Biochemist: A glutamate on one helix of our target, a PaREP1 family protein from Vulcanisaeta, faces arginines in a nanobody's CDR3.

The target sequence is: MSSEEIINKARELVIKLRTAEELVRSGKLDDGIKLFREATKEAKEAKLFDNYIAIIRRVRRLINETRARQARSAAKQETKAGEGKA

The starting nanobody is: QVQLQESGGGLVQAGGSLRLSCTTSGRPFLIAALSWFRQAPGEEREFVGAISRYVKSTDYADSVKGRFTISRDNAKNTFYLQMNSLKTEDTAVYYCAAGPRSLRRGPEHYPYWGQGTQVTVSS

The predicted pose of the binder on its target:
């Protein structure tokens, strides 16, 4: 891959990772996760993963926090339904 | 840099349909969202709708929801506005726009713009 191709790929990867982050923040979690996984796979294939580890970790943390929040909300809902039967 | 060119505008009777195209060139990998705006004489530009370049997300203004559909063909670097059930109120110059951020309704989020194509809906 030429120097120009590497620079262009890196710029594209940053845009994809930022887009995934914005999708998660806007409530489109599944779309955000899908794009994040695609972008990280592409970063590994291009040997750029370590170059962008900071943004990759930030987006992964946001995804994990969002999943955890949704899981706590779902568990709370199920507990209320179970209380009606006890 | 990204260049945008609209096509497909024209005159159509109310109740009819029209399809606009917007071709992107230059560095399309800099684009994360593509949008349509319109402007009638004496009015400010109005958001019509937007589509993500990467995922299936779309957004539409309430005034066109159910009548207009945005689609894209990334292989051709082209996105489309299908306009059905046209009304005289849809008469405007239609602009395509593109930007590096997620779907946004404000024109300030789109640094790249086409020159516009006239759509005229007669009763």
């Amino acid at each position: 891959m030429s120097s120009e191709e590497i620079i262009n790929k890196a710029r594209e990867l940053v845009i994809k990772l930022r887009t995934a982050e914005e999708l998660v923040r806007s409530g489109k979690l599944d779309d955000g996760i899908k794009l994040f996984r695609e972008a990280t796979k592409e970063a590994k294939e291009a040997k750029l993963f370590d170059n962008y580890i900071a943004i990759i970790r930030r987006v992964r943390r946001l995804i994990n926090e969002t999943r955890a929040r949704q899981a706590r909300s779902a568990a709370k809902q199920e507990t209320k339904a179970g209380e009606g039967k006890a | 840099q990204v260049q945008l060119q609209e096509s497909g505008g024209g005159l159509v009777q109310a109740g009819g349909s029209l399809r606009l195209s917007c071709t992107t060139s230059g560095r399309p990998f800099l684009i994360a969202a593509l949008s349509w705006f319109r402007q009638a004489p004496g009015e400010e530009r109005e958001f019509v709708g937007a589509i993500s370049r990467y995922v299936k997300s779309t957004d539409y203004a309430d005034s066109v929801k159910g009548r207009f559909t945005i689609s894209r063909d990334n292989a051709k670097n082209t996105f489309y506005l299908q306009m059905n059930s046209l009304k005289t109120e849809d008469t405007a110059v239609y602009y395509c726009a593109a930007g590096p951020r997620s779907l946004r309704r404000g024109p300030e989020h789109y640094p790249y713009w086409g020159q516009g194509t006239q759509v005229t809906v007669s009763s």

How do they meet?

Structural biologist: That is target Glu22, numbering sequentially along each chain, and it forms salt bridges with binder Arg101 and Arg104. In CDR1, Phe29 rests against target Asn8, Arg11 and Glu12. In CDR2, Tyr54, Val55 and Ser57 cover a patch of leucines and charged residues. All structures and outcomes here are computed, not measured. Each step is compared with the best design so far, the reference.

Biochemist: What does Tyr54Arg do?

Structural biologist: It is predicted to destabilize the complex. Tyrosine lies against target Lys16 and Leu35, while the variant has no reliable placement. A positive charge probably suits neither neighbour.

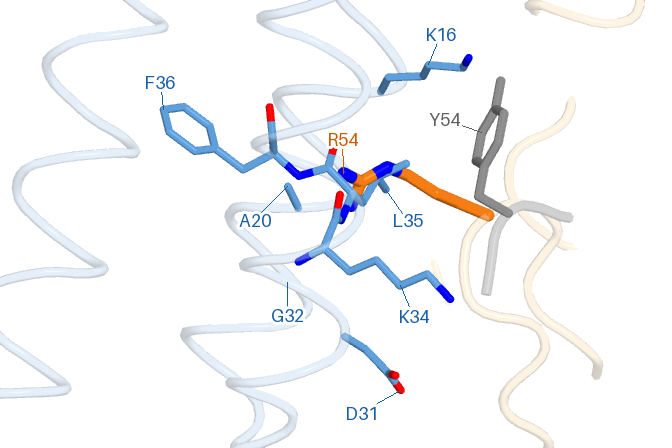
Tyr54Arg is overlaid on the earlier pose, with the old side chain gray, the new one orange and target residues, including Lys16 and Leu35, blue. Dashes in these pictures mark polar contacts in a single prediction; only those that persist from model to model count as bonds in the text.

Biochemist: And Phe29Tyr + Tyr54Glu?

Structural biologist: Computed binding goes down. Both substitutions make contacting side chains more polar, but the new arrangement is uncertain and their effects cannot be separated.

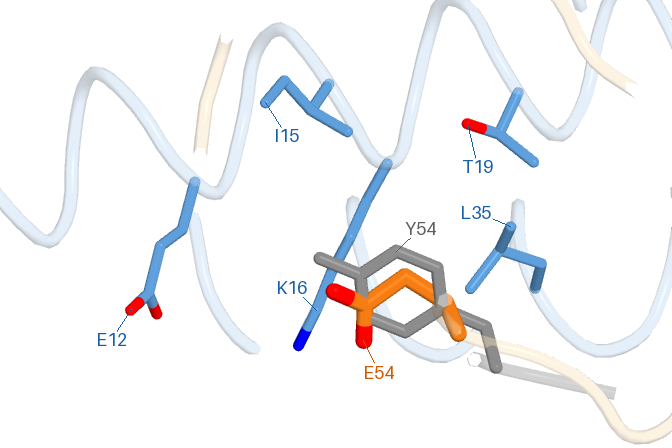
Tyr54Glu is shown with target Ile15, Lys16 and Leu35.

Biochemist: What about Phe29Trp + Leu30Val?

Structural biologist: It scores below the reference. Phe29 lies along the target helix around Arg11, and Leu30 only grazes target Ile15. Without a dependable structure, I cannot blame either the larger ring or the shorter neighbour.

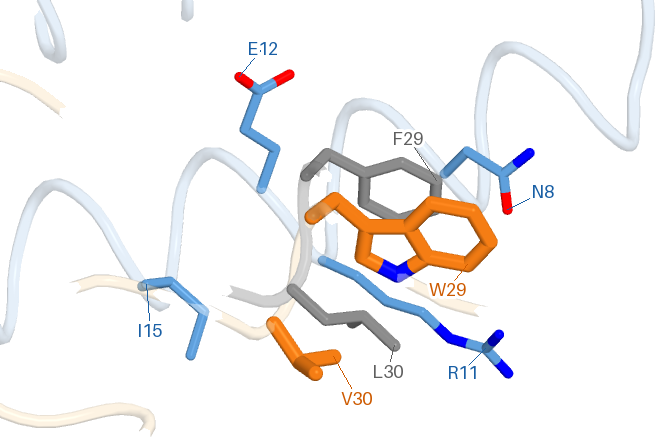
Phe29Trp + Leu30Val appears with target Asn8, Arg11, Glu12 and Ile15.

Biochemist: How does Val55Met + Ser57Trp fare?

Structural biologist: The modelled interaction gets weaker. Val55 touches target Leu23 and Asp31, while Ser57 meets Lys28 and hydrogen-bonds to Asp31. Larger side chains may not fit there, though their placement is unresolved.

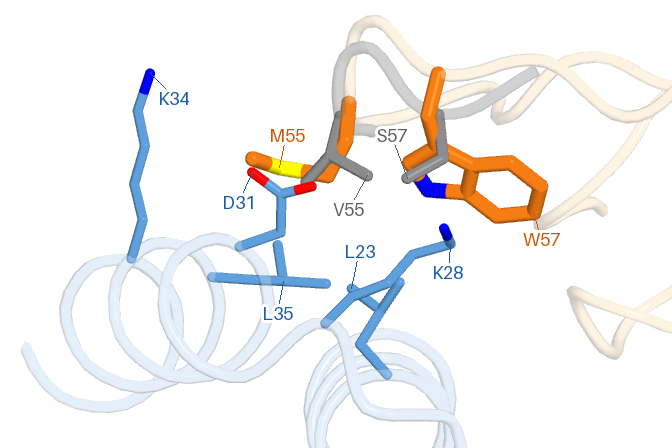
Val55Met + Ser57Trp is drawn with target Leu23, Lys28 and Asp31.

Biochemist: And Tyr54Asp?

Structural biologist: Computed binding falls. No trustworthy pose emerges, but short, charged aspartate probably cannot replace the ring's packing against target Leu35, even with Lys16 offering an opposite charge.

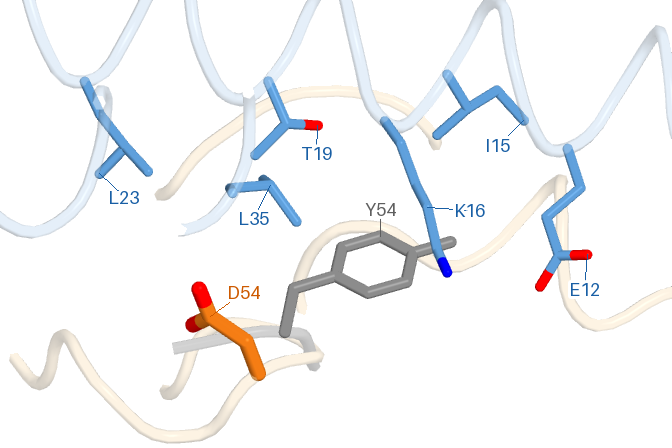
Tyr54Asp is overlaid on the earlier pose beside target Lys16 and Leu35.

Biochemist: What happens with Tyr54Met + Arg101Asn?

Structural biologist: The pair is predicted to destabilize the complex. It removes both the ring and Arg101, which pairs with target Glu22 but sits near the similarly charged Arg18. Either loss could matter, and the new contacts are uncertain.

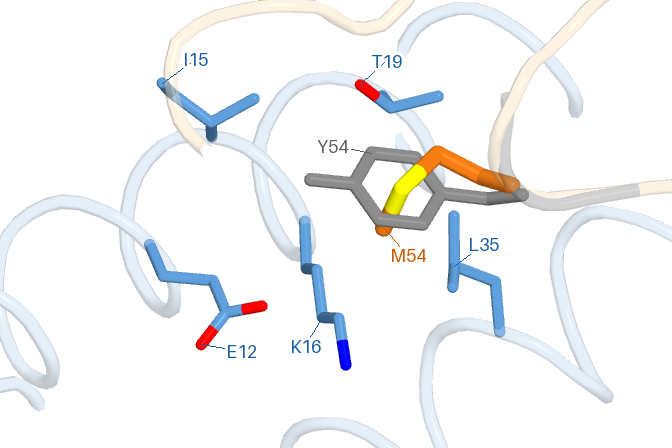
Tyr54Met is overlaid on the earlier pose near target Lys16, Thr19 and Leu35.

Biochemist: And Ser57Thr?

Structural biologist: It scores about level with the reference, so serine stays. Threonine keeps the contact with target Lys28 and the hydrogen bond to Asp31, suggesting that either small hydroxyl side chain serves.

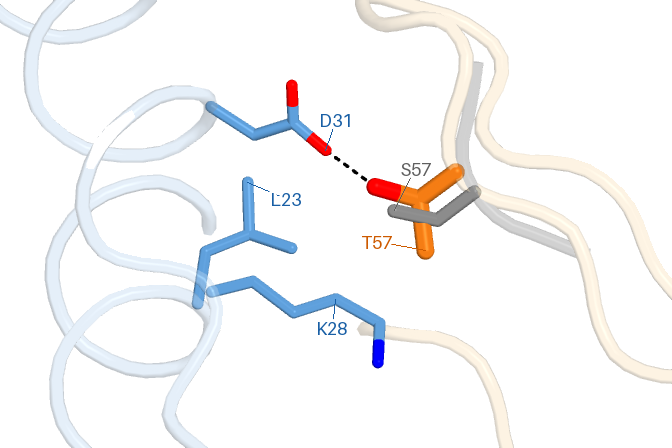
Ser57Thr is shown with target Leu23, Lys28 and Asp31.

Biochemist: What about Phe29Thr + Pro100Ile?

Structural biologist: The modelled interaction weakens. The ring against target Asn8, Arg11 and Glu12 goes, as does a CDR3 proline that skims Ile15 and Thr19. Lost packing or altered loop shape could be responsible, but the variant cannot be placed reliably.

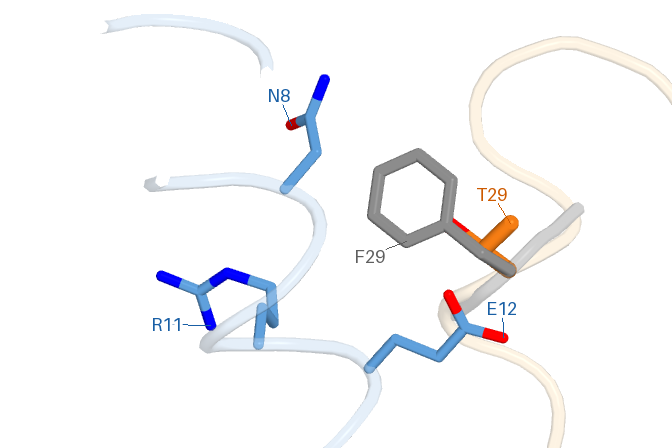
Phe29Thr appears with target Asn8, Arg11 and Glu12.

Biochemist: What does Tyr54Phe do?

Structural biologist: It is predicted to stabilize the complex and becomes the reference. The ring keeps target Lys16 and Leu35 and adds Ile15 and Thr19. Without its hydroxyl, it seems to settle better among their nonpolar parts, including lysine's hydrocarbon stem.

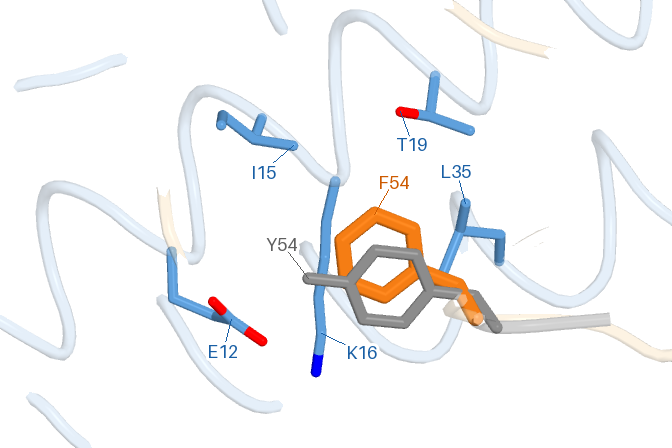
Tyr54Phe is drawn with target Ile15, Lys16, Thr19 and Leu35.

Biochemist: And Ser102Gln + His109Asp?

Structural biologist: Computed binding goes up, and both are carried forward. In CDR3, Gln102 keeps the backbone hydrogen bond to target Glu22 and lies against Thr19, Glu22 and Leu23. Binder Ala32 gains contact with target Ile15, and Arg101 is no longer close to target Arg18. Position 109 has no persistent contact before or after, though an indirect contribution remains possible.

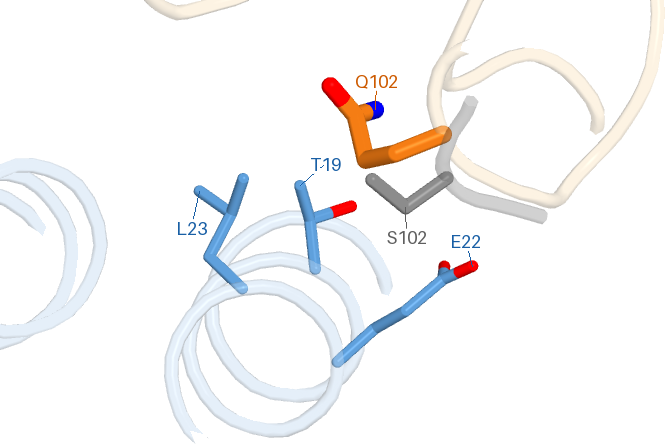
Ser102Gln is shown with target Thr19, Glu22 and Leu23.

Biochemist: How does Phe29Trp + Leu30Ile fare?

Structural biologist: It scores far below the reference, in which Phe29 leans on target Arg11 and Leu30 brushes Ile15. The variant has no convincing pose, and those modest contacts do not explain so large a drop.

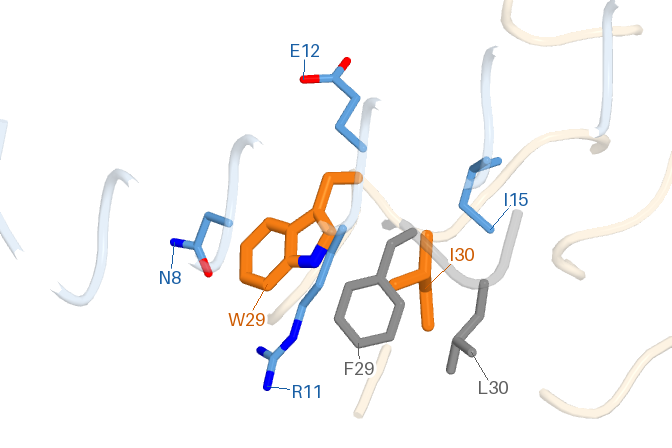
Phe29Trp + Leu30Ile appears with target Asn8, Arg11, Glu12 and Ile15.

Biochemist: What about Arg53His + Arg104Lys?

Structural biologist: The modelled interaction gets much weaker. Arg53 in CDR2 forms a salt bridge with target Glu12, as Arg104 does with Glu22. Histidine is mostly neutral and lysine lacks arginine's broad hydrogen-bonding group, so either pairing may suffer, although the new geometry is unclear.

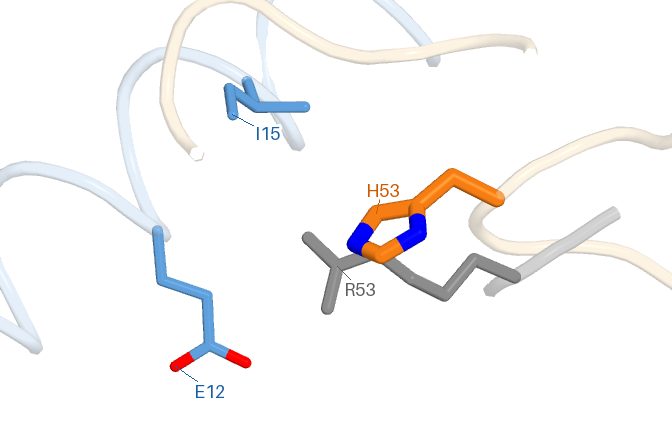
Arg53His is drawn with target Glu12 and Ile15.

Biochemist: And Phe54Leu?

Structural biologist: Computed binding goes down. Leucine still touches target Lys16, Thr19 and Leu35 but loses Ile15. This patch appears to reward the ring's reach as well as its nonpolar character.

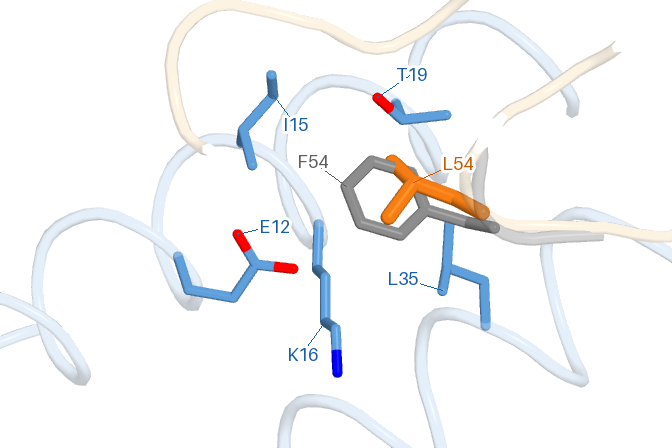
Phe54Leu is shown with target Ile15, Lys16, Thr19 and Leu35.

Biochemist: What does Phe29Tyr do alone?

Structural biologist: It is predicted to destabilize the complex. Phenylalanine rests on target Arg11, while tyrosine also hydrogen-bonds to it and reaches Asn8 and Glu12. The added contacts do not explain the result; perhaps stripping water from the hydroxyl costs more than the bond returns.

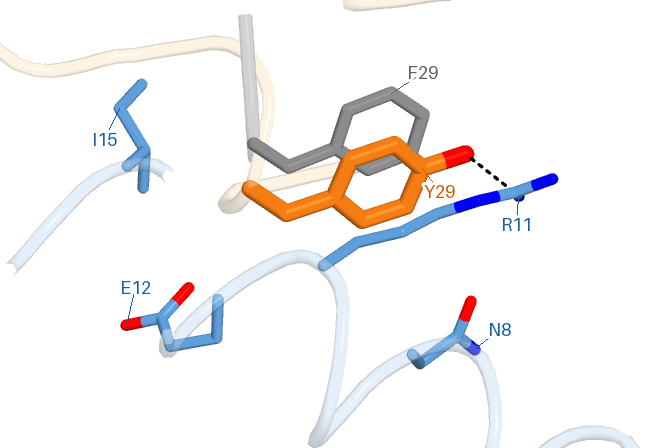
Phe29Tyr appears with target Asn8, Arg11 and Glu12.

Biochemist: And Ile31Thr + Phe54His?

Structural biologist: Computed binding drops sharply. Ile31 in CDR1 only brushes target Ile15, whereas Phe54 sits among Ile15, Lys16, Thr19 and Leu35. A polar ring there is a plausible cause, but the substitutions come together and give no reliable structure.

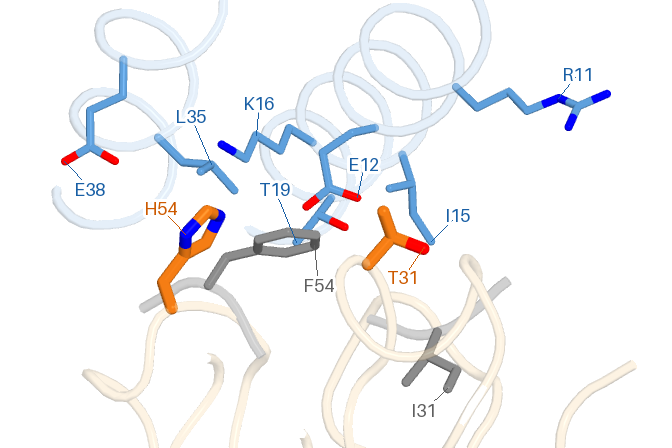
Ile31Thr + Phe54His is overlaid on the earlier pose with target Ile15, Lys16, Thr19 and Leu35.

Biochemist: What happens with Gln102Ala?

Structural biologist: The modelled interaction gets stronger, making this the reference. Alanine gives up packing against target Thr19 and Glu22, but keeps Leu23 and the backbone hydrogen bond to Glu22. Binder Ala32 now reaches Thr19, and Ser57 and Thr58 gain backbone hydrogen bonds to target Asp31 and Lys28 respectively, while Val55 leaves Leu23. The smaller side chain may let the other loops reseat.

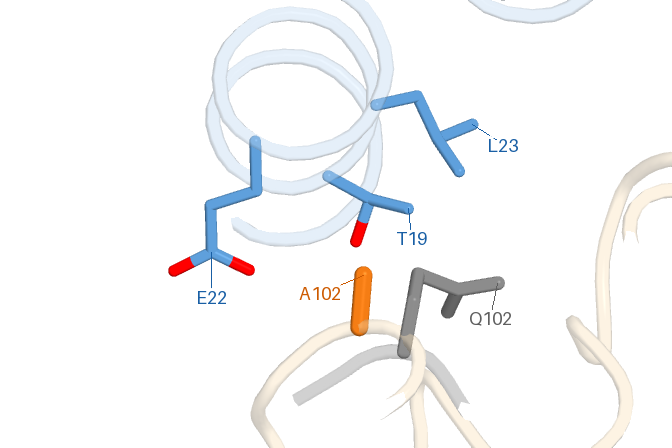
Gln102Ala is drawn with target Thr19, Glu22 and Leu23.

Biochemist: What about Phe29Trp + Ile31Tyr?

Structural biologist: It scores above the reference and replaces it. Trp29 keeps target Asn8 and Arg11 but loses Glu12, and Tyr31, like isoleucine, just grazes Ile15. Binder Arg27 is no longer near target Arg11, which may ease repulsion. The earlier tryptophan variants also change Leu30 and have different backgrounds, so neither substitution gets sole credit.

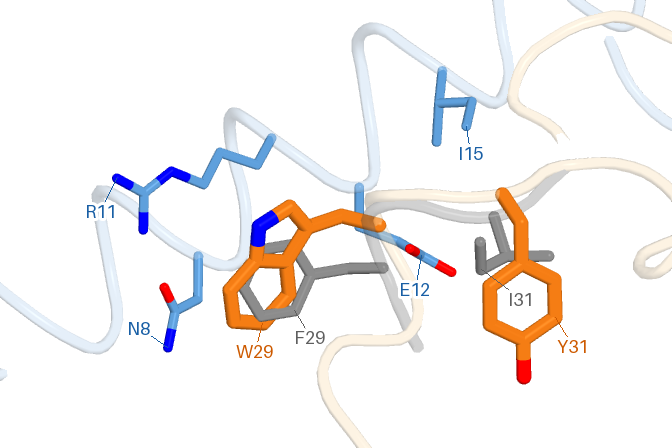
Phe29Trp + Ile31Tyr is shown with target Asn8, Arg11, Glu12 and Ile15.

Biochemist: And Val55Tyr?

Structural biologist: It is predicted to destabilize the complex greatly. Tyrosine touches target Asp31 and Leu35 as valine does, but binder Ser57 loses its backbone hydrogen bond to Asp31. The bulky ring may push CDR2 out of position.

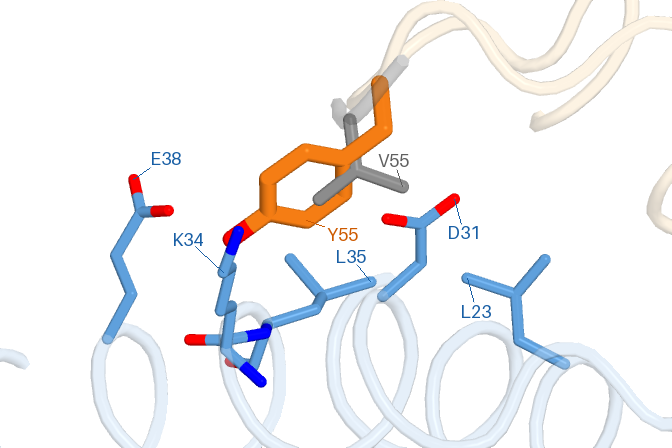
Val55Tyr appears with target Asp31, Lys34 and Leu35.

Biochemist: Which design is best overall?

Structural biologist: The one carrying Phe29Trp + Ile31Tyr + Tyr54Phe + Ser102Ala + His109Asp. It scores far above the start, with a confidently predicted interface.

Its sequence is: QVQLQESGGGLVQAGGSLRLSCTTSGRPWLYAALSWFRQAPGEEREFVGAISRFVKSTDYADSVKGRFTISRDNAKNTFYLQMNSLKTEDTAVYYCAAGPRALRRGPEDYPYWGQGTQVTVSS

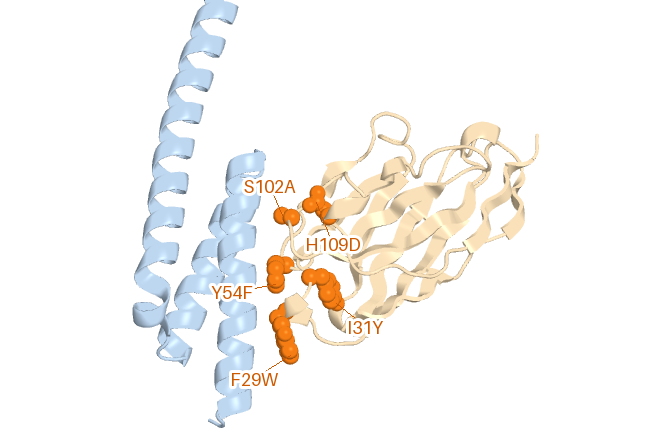
The whole final complex shows the target in pale blue and the binder in pale orange, with side chains that differ from the start as orange spheres.

Biochemist: So what does this target want from a binder?

Structural biologist: The predictions favor a nonpolar ring at binder position 54, with phenylalanine against target Lys16, Thr19 and Leu35. They favor compact residues nearby: valine at 55, serine or threonine at 57 to hydrogen-bond with target Asp31, and alanine at 102, whose backbone bonds to target Glu22. The best design keeps Arg53 opposite target Glu12, and Arg101 and Arg104 opposite Glu22. In CDR1, tryptophan at 29 covers target Asn8 and Arg11, and is favored alongside Tyr31 with Leu30 retained.

The predictions argue against charged or smaller residues at 54, bulk at 55 and tyrosine at 29. On the less certain evidence of paired substitutions, they also discourage replacing Leu30 or the arginines that form the salt bridges.